Designing a minibinder against CheW

This site on the chemotaxis protein CheW, from an unclassified Bacillota bacterium, mixes exposed backbone groups, hydrophobic side chains and charged residues. A binder has to cover the greasy surface while replacing the hydrogen bonds to water that polar groups lose on burial.

The target sequence is: MKKKITDPALAEELNGADSGPENDDKQFVVFQLGGETYGIEISRVREIIVMQELTTLPRTAEYVKGIINLRGTVIPVYDLAGKFGLDSSAATKSTRIMVVEVKGYTVGMIVDMVSEVVRIPPEVIEPPSSLMTNGLNEQFIEGIANYSDRLIIILNLGNTLAADISFAC

The starting binder, 73 residues long, is: PPREREATLDYEGRTYRVRATFDDDGDTYRLEITDENGNRLVITVAGNGDDEENWEQFLEDLPIYAAKLELQQ

Backbone model:
């Protein structure tokens, strides 16, 4: 239910940093991967860093690109395009490692570009059950949003990067 | 002495003061983002040893850090 506030002092408080009537929309970090647009909740993103040299690991899946030392903590870094069966892009100046938190574990995800943060109303996020985008495993998709004339694939990070992958380190 | 960069940027109608302090090897940055109300986000972010590239990327990624600052409120 949306409320219109006529008391100036109360309206000022509601429009401040404490709360806003329309702030129930979740914020998503929008990124590019294999020519498609994806999103994850901003609350899961710890930092975004430039591409770095990775310490490669022998005998791992191709999408496991290696590890980095993040301020004393070793974390695995994954090529999401490779995990999704997409063509992996060569790194560019726009390539980023998104450092995210999944089920209490910290991991890195290589993405082609991080483009923006958007607020998406929950009602415009549709289930993926009838749509397969680029053959992507439906379990990895939390939903699909049509935002600003673009299709944004909302990832289910828990399913995509399962904790057992983090434990393999 | 530590290297520094700072800028004032507008994003979505709000003004942010951004400061970065680089360590001697360029391995980490101390990023401080302050909004118009004085709310502040301080984080340490890994770098790749190229100060200018990392600074430019940080400025491009301001929308993410502005959103994180808002979440702290």
């Amino acid at each position: 239910m949306k409320k219109k506030i006529t008391d100036p002092a109360l309206a000022e408080e509601l429009n401040g940093a404490d709360s806003g009537p329309e702030n129930d929309d979740k914020q998503f970090v929008v990124f590019q991967l294999g020519g498609e647009t994806y999103g994850i909740e901003i609350s899961r993103v710890r930092e975004i860093i430039v591409m770095q040299e990775l310490t490669t690991l022998p005998r791992t899946a191709e999408y496991v690109k290696g590890i980095i030392n993040l301020r004393g903590t070793v974390i695995p870094v994954y090529d999401l395009a490779g995990k999704f069966g997409l063509d992996s892009s060569a790194a560019t100046k726009s390539t980023r490692i998104m450092v995210v938190e999944v089920k209490g574990y910290t991991v890195g995800m290589i993405v082609d570009m991080v483009s923006e943060v958007v607020r998406i109303p929950p009602e415009v996020i549709e289930p993926p059950s009838s749509l397969m985008t680029n053959g992507l495993n439906e379990q990895f998709i939390e939903g699909i949003a049509n935002y600003s004339d673009r299709l944004i694939i909302i990832l289910n990070l828990g399913n995509t990067l399962a904790a057992d992958i983090s434990f393999a380190c | 002495p530590p290297r520094e960069r700072e800028a004032t940027l507008d994003y979505e109608g709000r003004t942010y003061r951004v400061r970065a302090t680089f360590d001697d090897d360029g391995d980490t940055y101390r990023l401080e983002i302050t909004d118009e109300n004085g709310n502040r986000l301080v984080i340490t972010v890994a770098g790749n040893g190229d100060d200018e590239e990392n600074w430019e990327q940080f400025l491009e990624d301001l929308p993410i850090y502005a959103a994180k600052l808002e979440l702290q409120q």

All structures and binding changes here come from computational prediction, not laboratory measurement.

The starting binder docks mainly through its fourth strand, the following loop and its helix. The strand and loop meet the target around E47 to Q52 and at R71. The helix covers the target's hydrophobic V29, I42, I48 and V117 and forms salt bridges with its R96 and R119. Each trial mutates the best design so far.

Trial 1 makes V45I in the binder's fourth strand and is predicted to be neutral. Valine rests against target I49, whereas isoleucine only grazes target E47, I48, I49 and R71. The extra carbon seems to find no pocket to fill, and valine stays.

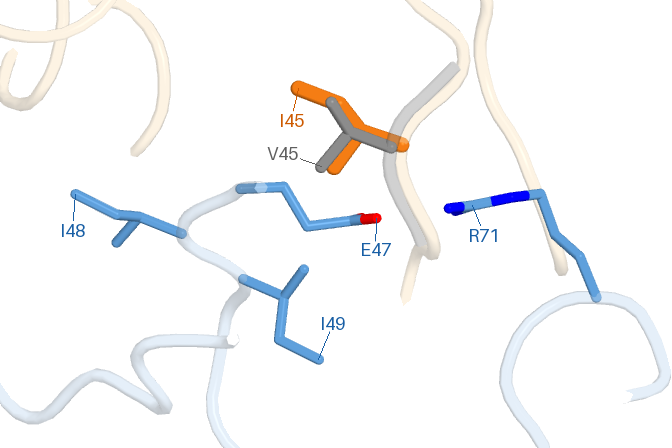
Binder V45I is shown with target E47, I48, I49 and R71, with the old side chain gray, the new one orange and target residues blue. Here and below, any dashes link polar atoms that lie close in one sampled model; the text follows the consensus of the predictions, so the two can differ.

In trial 2, the helix mutation D61E ranks lower. Aspartate forms a salt bridge with target R96, but with glutamate the binder cannot be placed reliably. Since the charge is unchanged, side-chain length probably matters here.

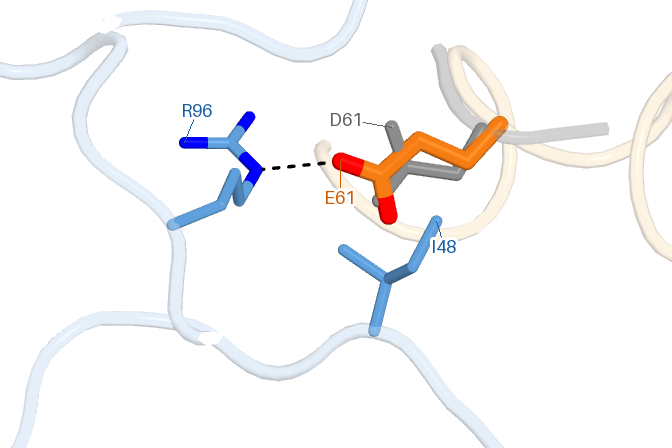
Binder D61E is shown near target I48 and R96.

Trial 3 combines A46N and K68I, and predicted binding is much weaker. On the binder's strand, A46 makes a backbone hydrogen bond to target E47 and touches target I49. On its helix, K68 lies against target I42 and hydrogen-bonds to the backbone of target V45. Isoleucine cannot donate that bond and asparagine may crowd the strand, but the variant's pose is uncertain and either could be responsible.

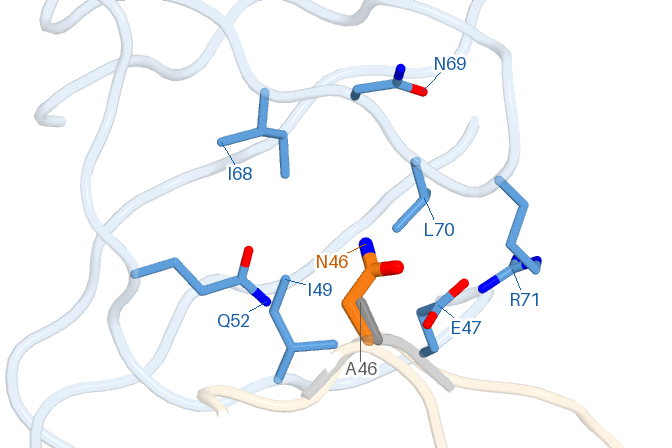
Binder A46N is overlaid on the earlier pose near target E47, I49, Q52 and R71.

Trial 4 introduces A46P, N54A and E70L, which together are computed to be unfavorable. Proline removes the backbone NH at binder position 46, alanine shortens a helix residue that touches target V50, and leucine cannot keep the salt bridge to target R119. Any of these could contribute, and no dependable pose emerges.

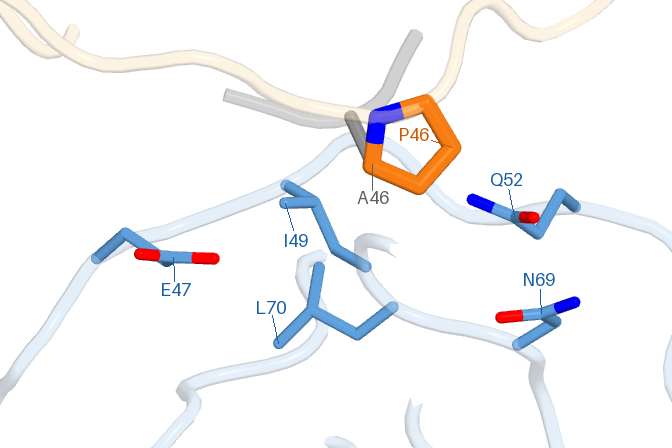
Binder A46P is shown with target E47, I49 and Q52.

Trial 5 tests Y65F in the helix, and the modelled interaction gets much weaker. Tyrosine hydrogen-bonds to the backbone of target I48. Phenylalanine keeps the ring but lacks the hydroxyl, and the docking becomes uncertain, suggesting that this bond helps anchor the helix.

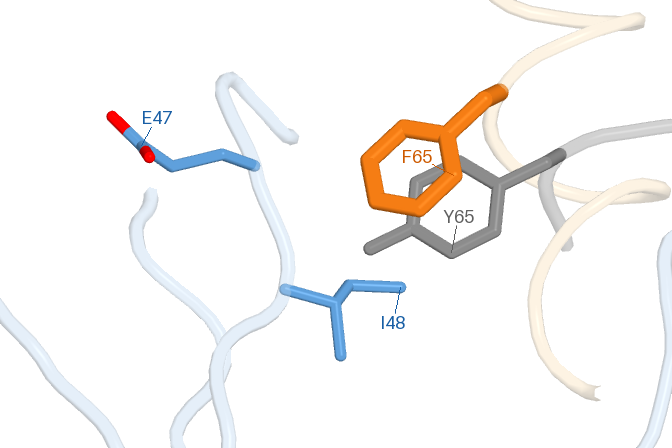
Binder Y65F is shown beside target E47 and I48.

Trial 6, Y65H, is predicted to be deleterious, though less so than phenylalanine. Histidine can donate a hydrogen bond but is shorter than tyrosine, so it may reach the backbone of target I48 poorly. There is no reliable pose to confirm this.

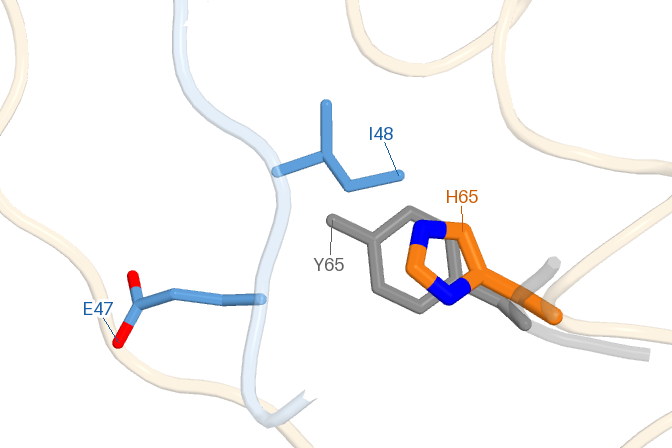
Binder Y65H is overlaid on the earlier pose beside target E47 and I48.

Trial 7 brings together Y65L, K68E and Q73N and ranks far lower, with its placement unresolved. The helix mutations remove the groups that bond to the target backbone at I48 and V45, while binder Q73, at the chain's end, has no stable contact to lose. The missing donors are a plausible cause, though their effects cannot be separated.

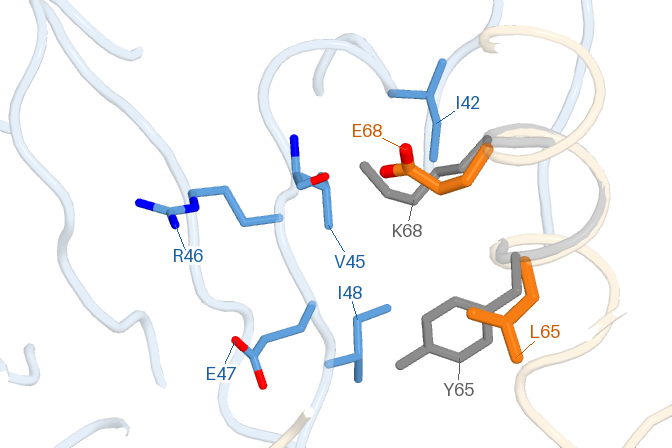
Binder Y65L and K68E are overlaid on the earlier pose near target I42, V45 and I48.

With T44Y, Q57D and K68F in trial 8, predicted binding is much weaker. Binder T44 touches target R71 and makes a backbone hydrogen bond to it, and binder Q57 lies against target V50 and R96. The variant has no trustworthy pose. The bulky rings, the new charge or the loss of lysine's amino group could each be costly.

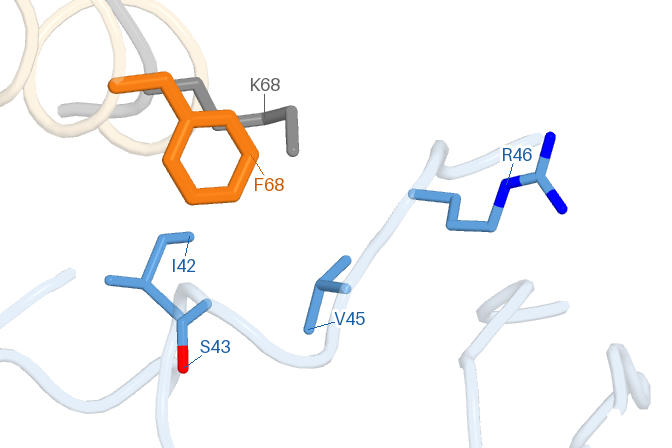
Binder K68F is overlaid on the earlier pose near target I42, S43, V45 and R46.

Trial 9 places Q57W and A67I in the helix and is computed to be unfavorable. Both enlarge side chains already touching the target, the first at V50 and R96 and the second at V117. Crowding is a reasonable guess, although the new contacts cannot be determined.

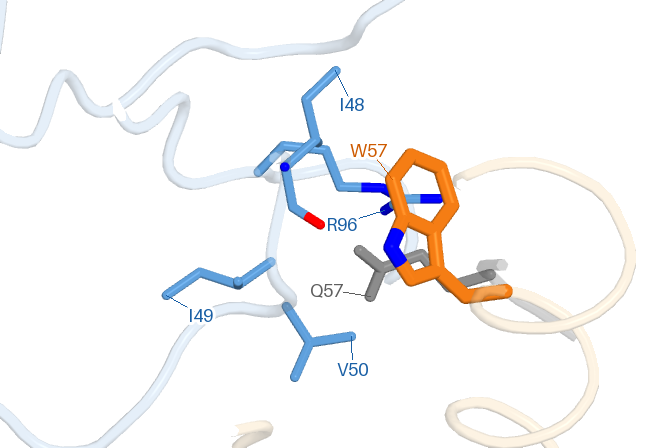
Binder Q57W is overlaid on the earlier pose near target V50 and R96.

Trial 10 pairs G47P with D61E and ranks far lower, without a settled pose. The binder's loop glycine makes a backbone hydrogen bond to target Q52, and proline both stiffens the backbone and removes its NH. The drop exceeds that for D61E alone, suggesting that proline adds a penalty of its own.

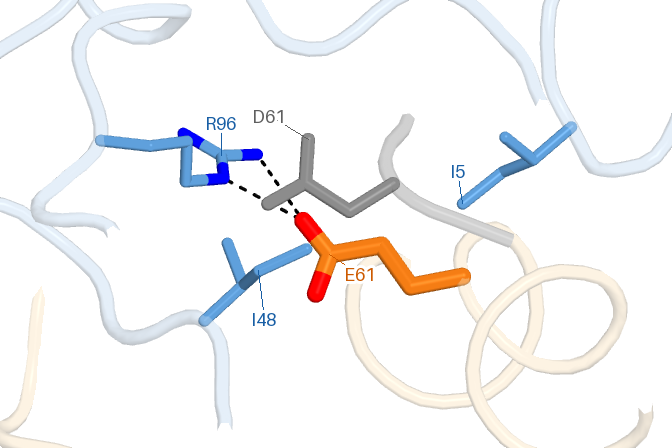
Binder D61E is shown with target I5, I48 and R96.

Trial 11 makes I64V in the helix and is predicted to be beneficial. Isoleucine contacts target V29, I48, V114 and V117, and valine keeps all but V114. The contacts alone do not explain the gain, but a smaller hydrophobic group may let the helix sit more comfortably. This becomes the best design so far.

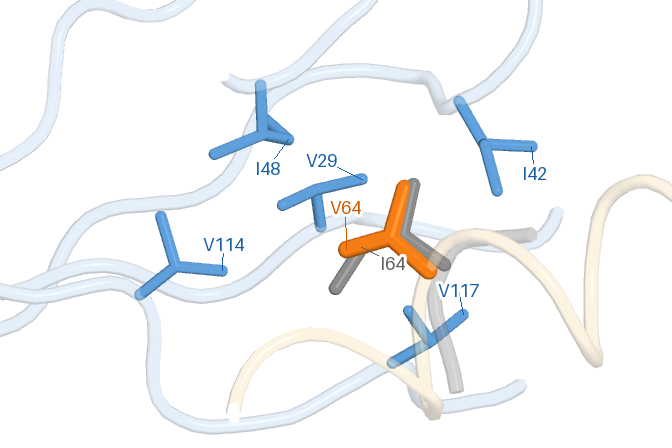
Binder I64V is shown among target V29, I42, I48, V114 and V117.

Trial 12 adds E12I, V45K and N48E, and the modelled interaction gets much weaker. Beforehand, binder E12 only brushes target V117, binder V45 rests on target E47, and binder N48 lies against target V50. New charges along the strand and loop may be costly to bury, but the pose is too uncertain to tell. None is kept.

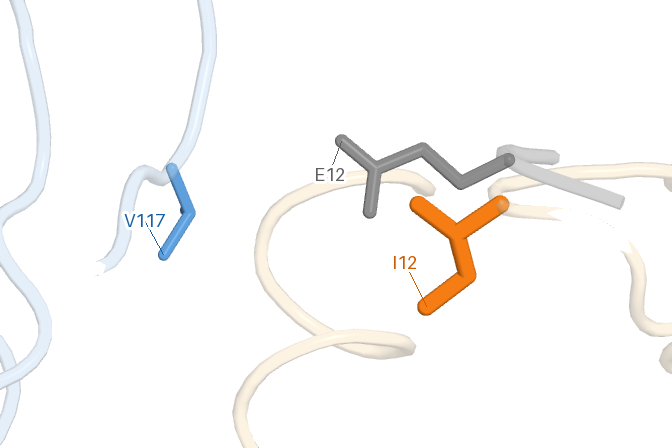
Binder E12I is overlaid on the earlier pose beside target V117.

In trial 13, the helix mutations Q57S and L59F make predicted binding stronger. Glutamine touches target V50 and R96 and hydrogen-bonds to the latter, while the smaller serine makes a backbone hydrogen bond to that arginine. Binder position 59 has no lasting target contact before or after. Elsewhere, binder P63 gains contact with target E116 and binder V45 leaves target E47, perhaps reflecting a small adjustment in fit. Neither mutation can be credited alone, and both are carried forward.

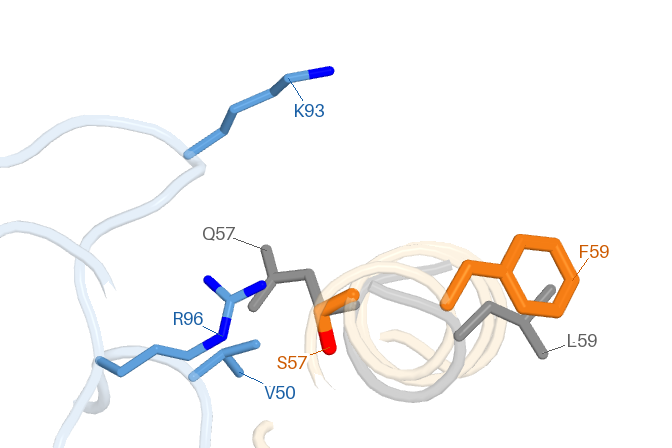
Binder Q57S and L59F are shown with target V50, K93 and R96.

Trial 14 tests K68E alone and is predicted to be strongly deleterious. Lysine's packing against target I42 and its bond to the backbone of target V45 give way to glancing contacts. The binder shifts, bringing its T44 against target R71 but losing the S57 bond and P63 contact just described. A carboxylate cannot donate to a backbone carbonyl, which probably explains the loss. Lysine stays.

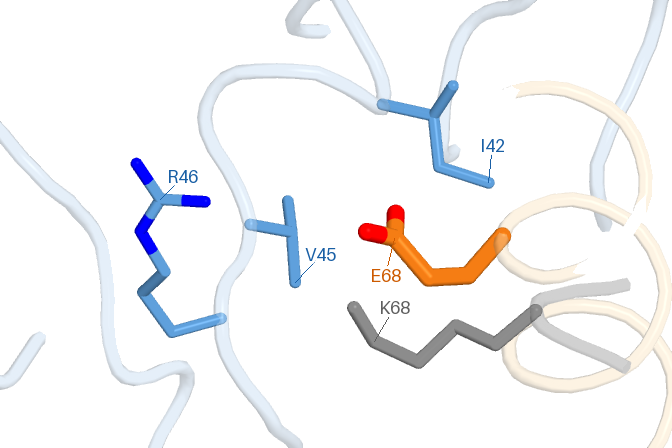
Binder K68E is shown near target I42, V45 and R46.

Trial 15 combines N37R and A46S and ranks far lower. Binder loop position 37 makes no consistent target contact in either form. Serine keeps the backbone bond to target E47 but trades alanine's contact with target I49 for a hydrogen bond to target R71, which binder T44 now also touches. A hydroxyl may suit this spot less well than a methyl, though the added arginine could also matter. Both are dropped.

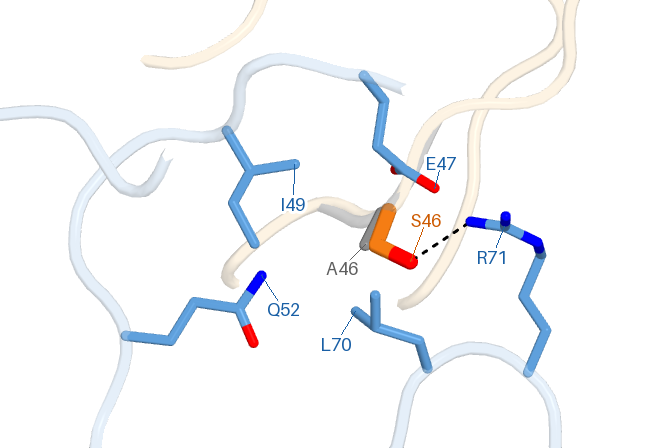
Binder A46S is shown with target E47, I49 and R71.

Trial 16 introduces N39D, R40V and E70Q, and the set is computed to be favorable. Binder strand positions 39 and 40 have no stable target contact before or after. On the helix, glutamine replaces the salt bridge to target R119 with hydrogen bonds to target Q27 and R119, plausibly because an amide can both donate and accept. The pose shifts, and binder Y11 now bonds to target Q27 and the backbone of target V117, also resting against that valine. The binder gives up N48's packing with target V50, S57's backbone bond to target R96 and P63's contact with target E116. All three mutations are kept, their separate effects unknown.

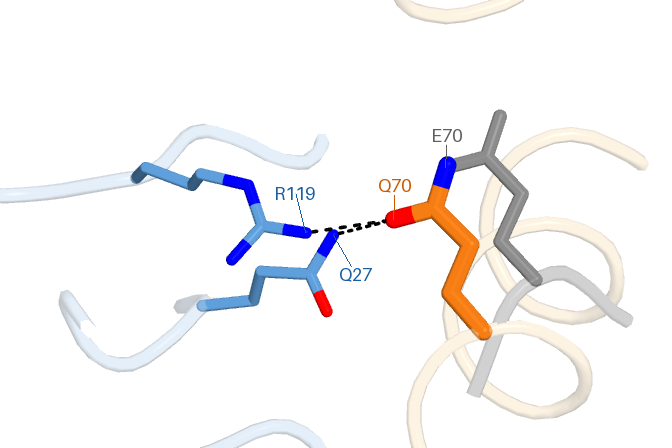
Binder E70Q is shown beside target Q27 and R119.

The best design overall carries N39D, R40V, Q57S, L59F, I64V and E70Q. It ranks far higher than the start, and its interface is predicted with confidence.

Its sequence is: PPREREATLDYEGRTYRVRATFDDDGDTYRLEITDENGDVLVITVAGNGDDEENWESFFEDLPVYAAKLQLQQ

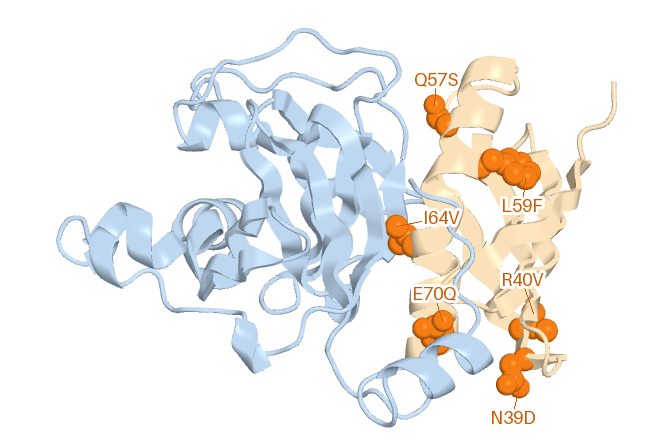
The final complex is shown with the target pale blue, the binder pale orange and side chains that differ from the start as orange spheres.

The predictions favor a binder that satisfies this target's exposed backbone. On the binder, that means tyrosine at 65 and lysine at 68 as side-chain donors, with A46 and G47 supplying backbone bonds. They favor a compact valine at binder position 64 on the hydrophobic patch, with binder A67 and L71 covering target I42. Target R96 is met by binder E60 and D61, with the shorter acid preferred at 61. Neutral polar residues at binder positions 57 and 70 are favored as parts of combined changes, with Q70 joining Y11 at target Q27.

The clearest things to avoid in the binder are removing the hydroxyl at 65, reversing the charge at 68 and lengthening the acid at 61. More tentatively, the predictions disfavor proline at 46 or 47, polar side chains at 46, new charges at 45 and 48, and extra bulk at 57 and 67.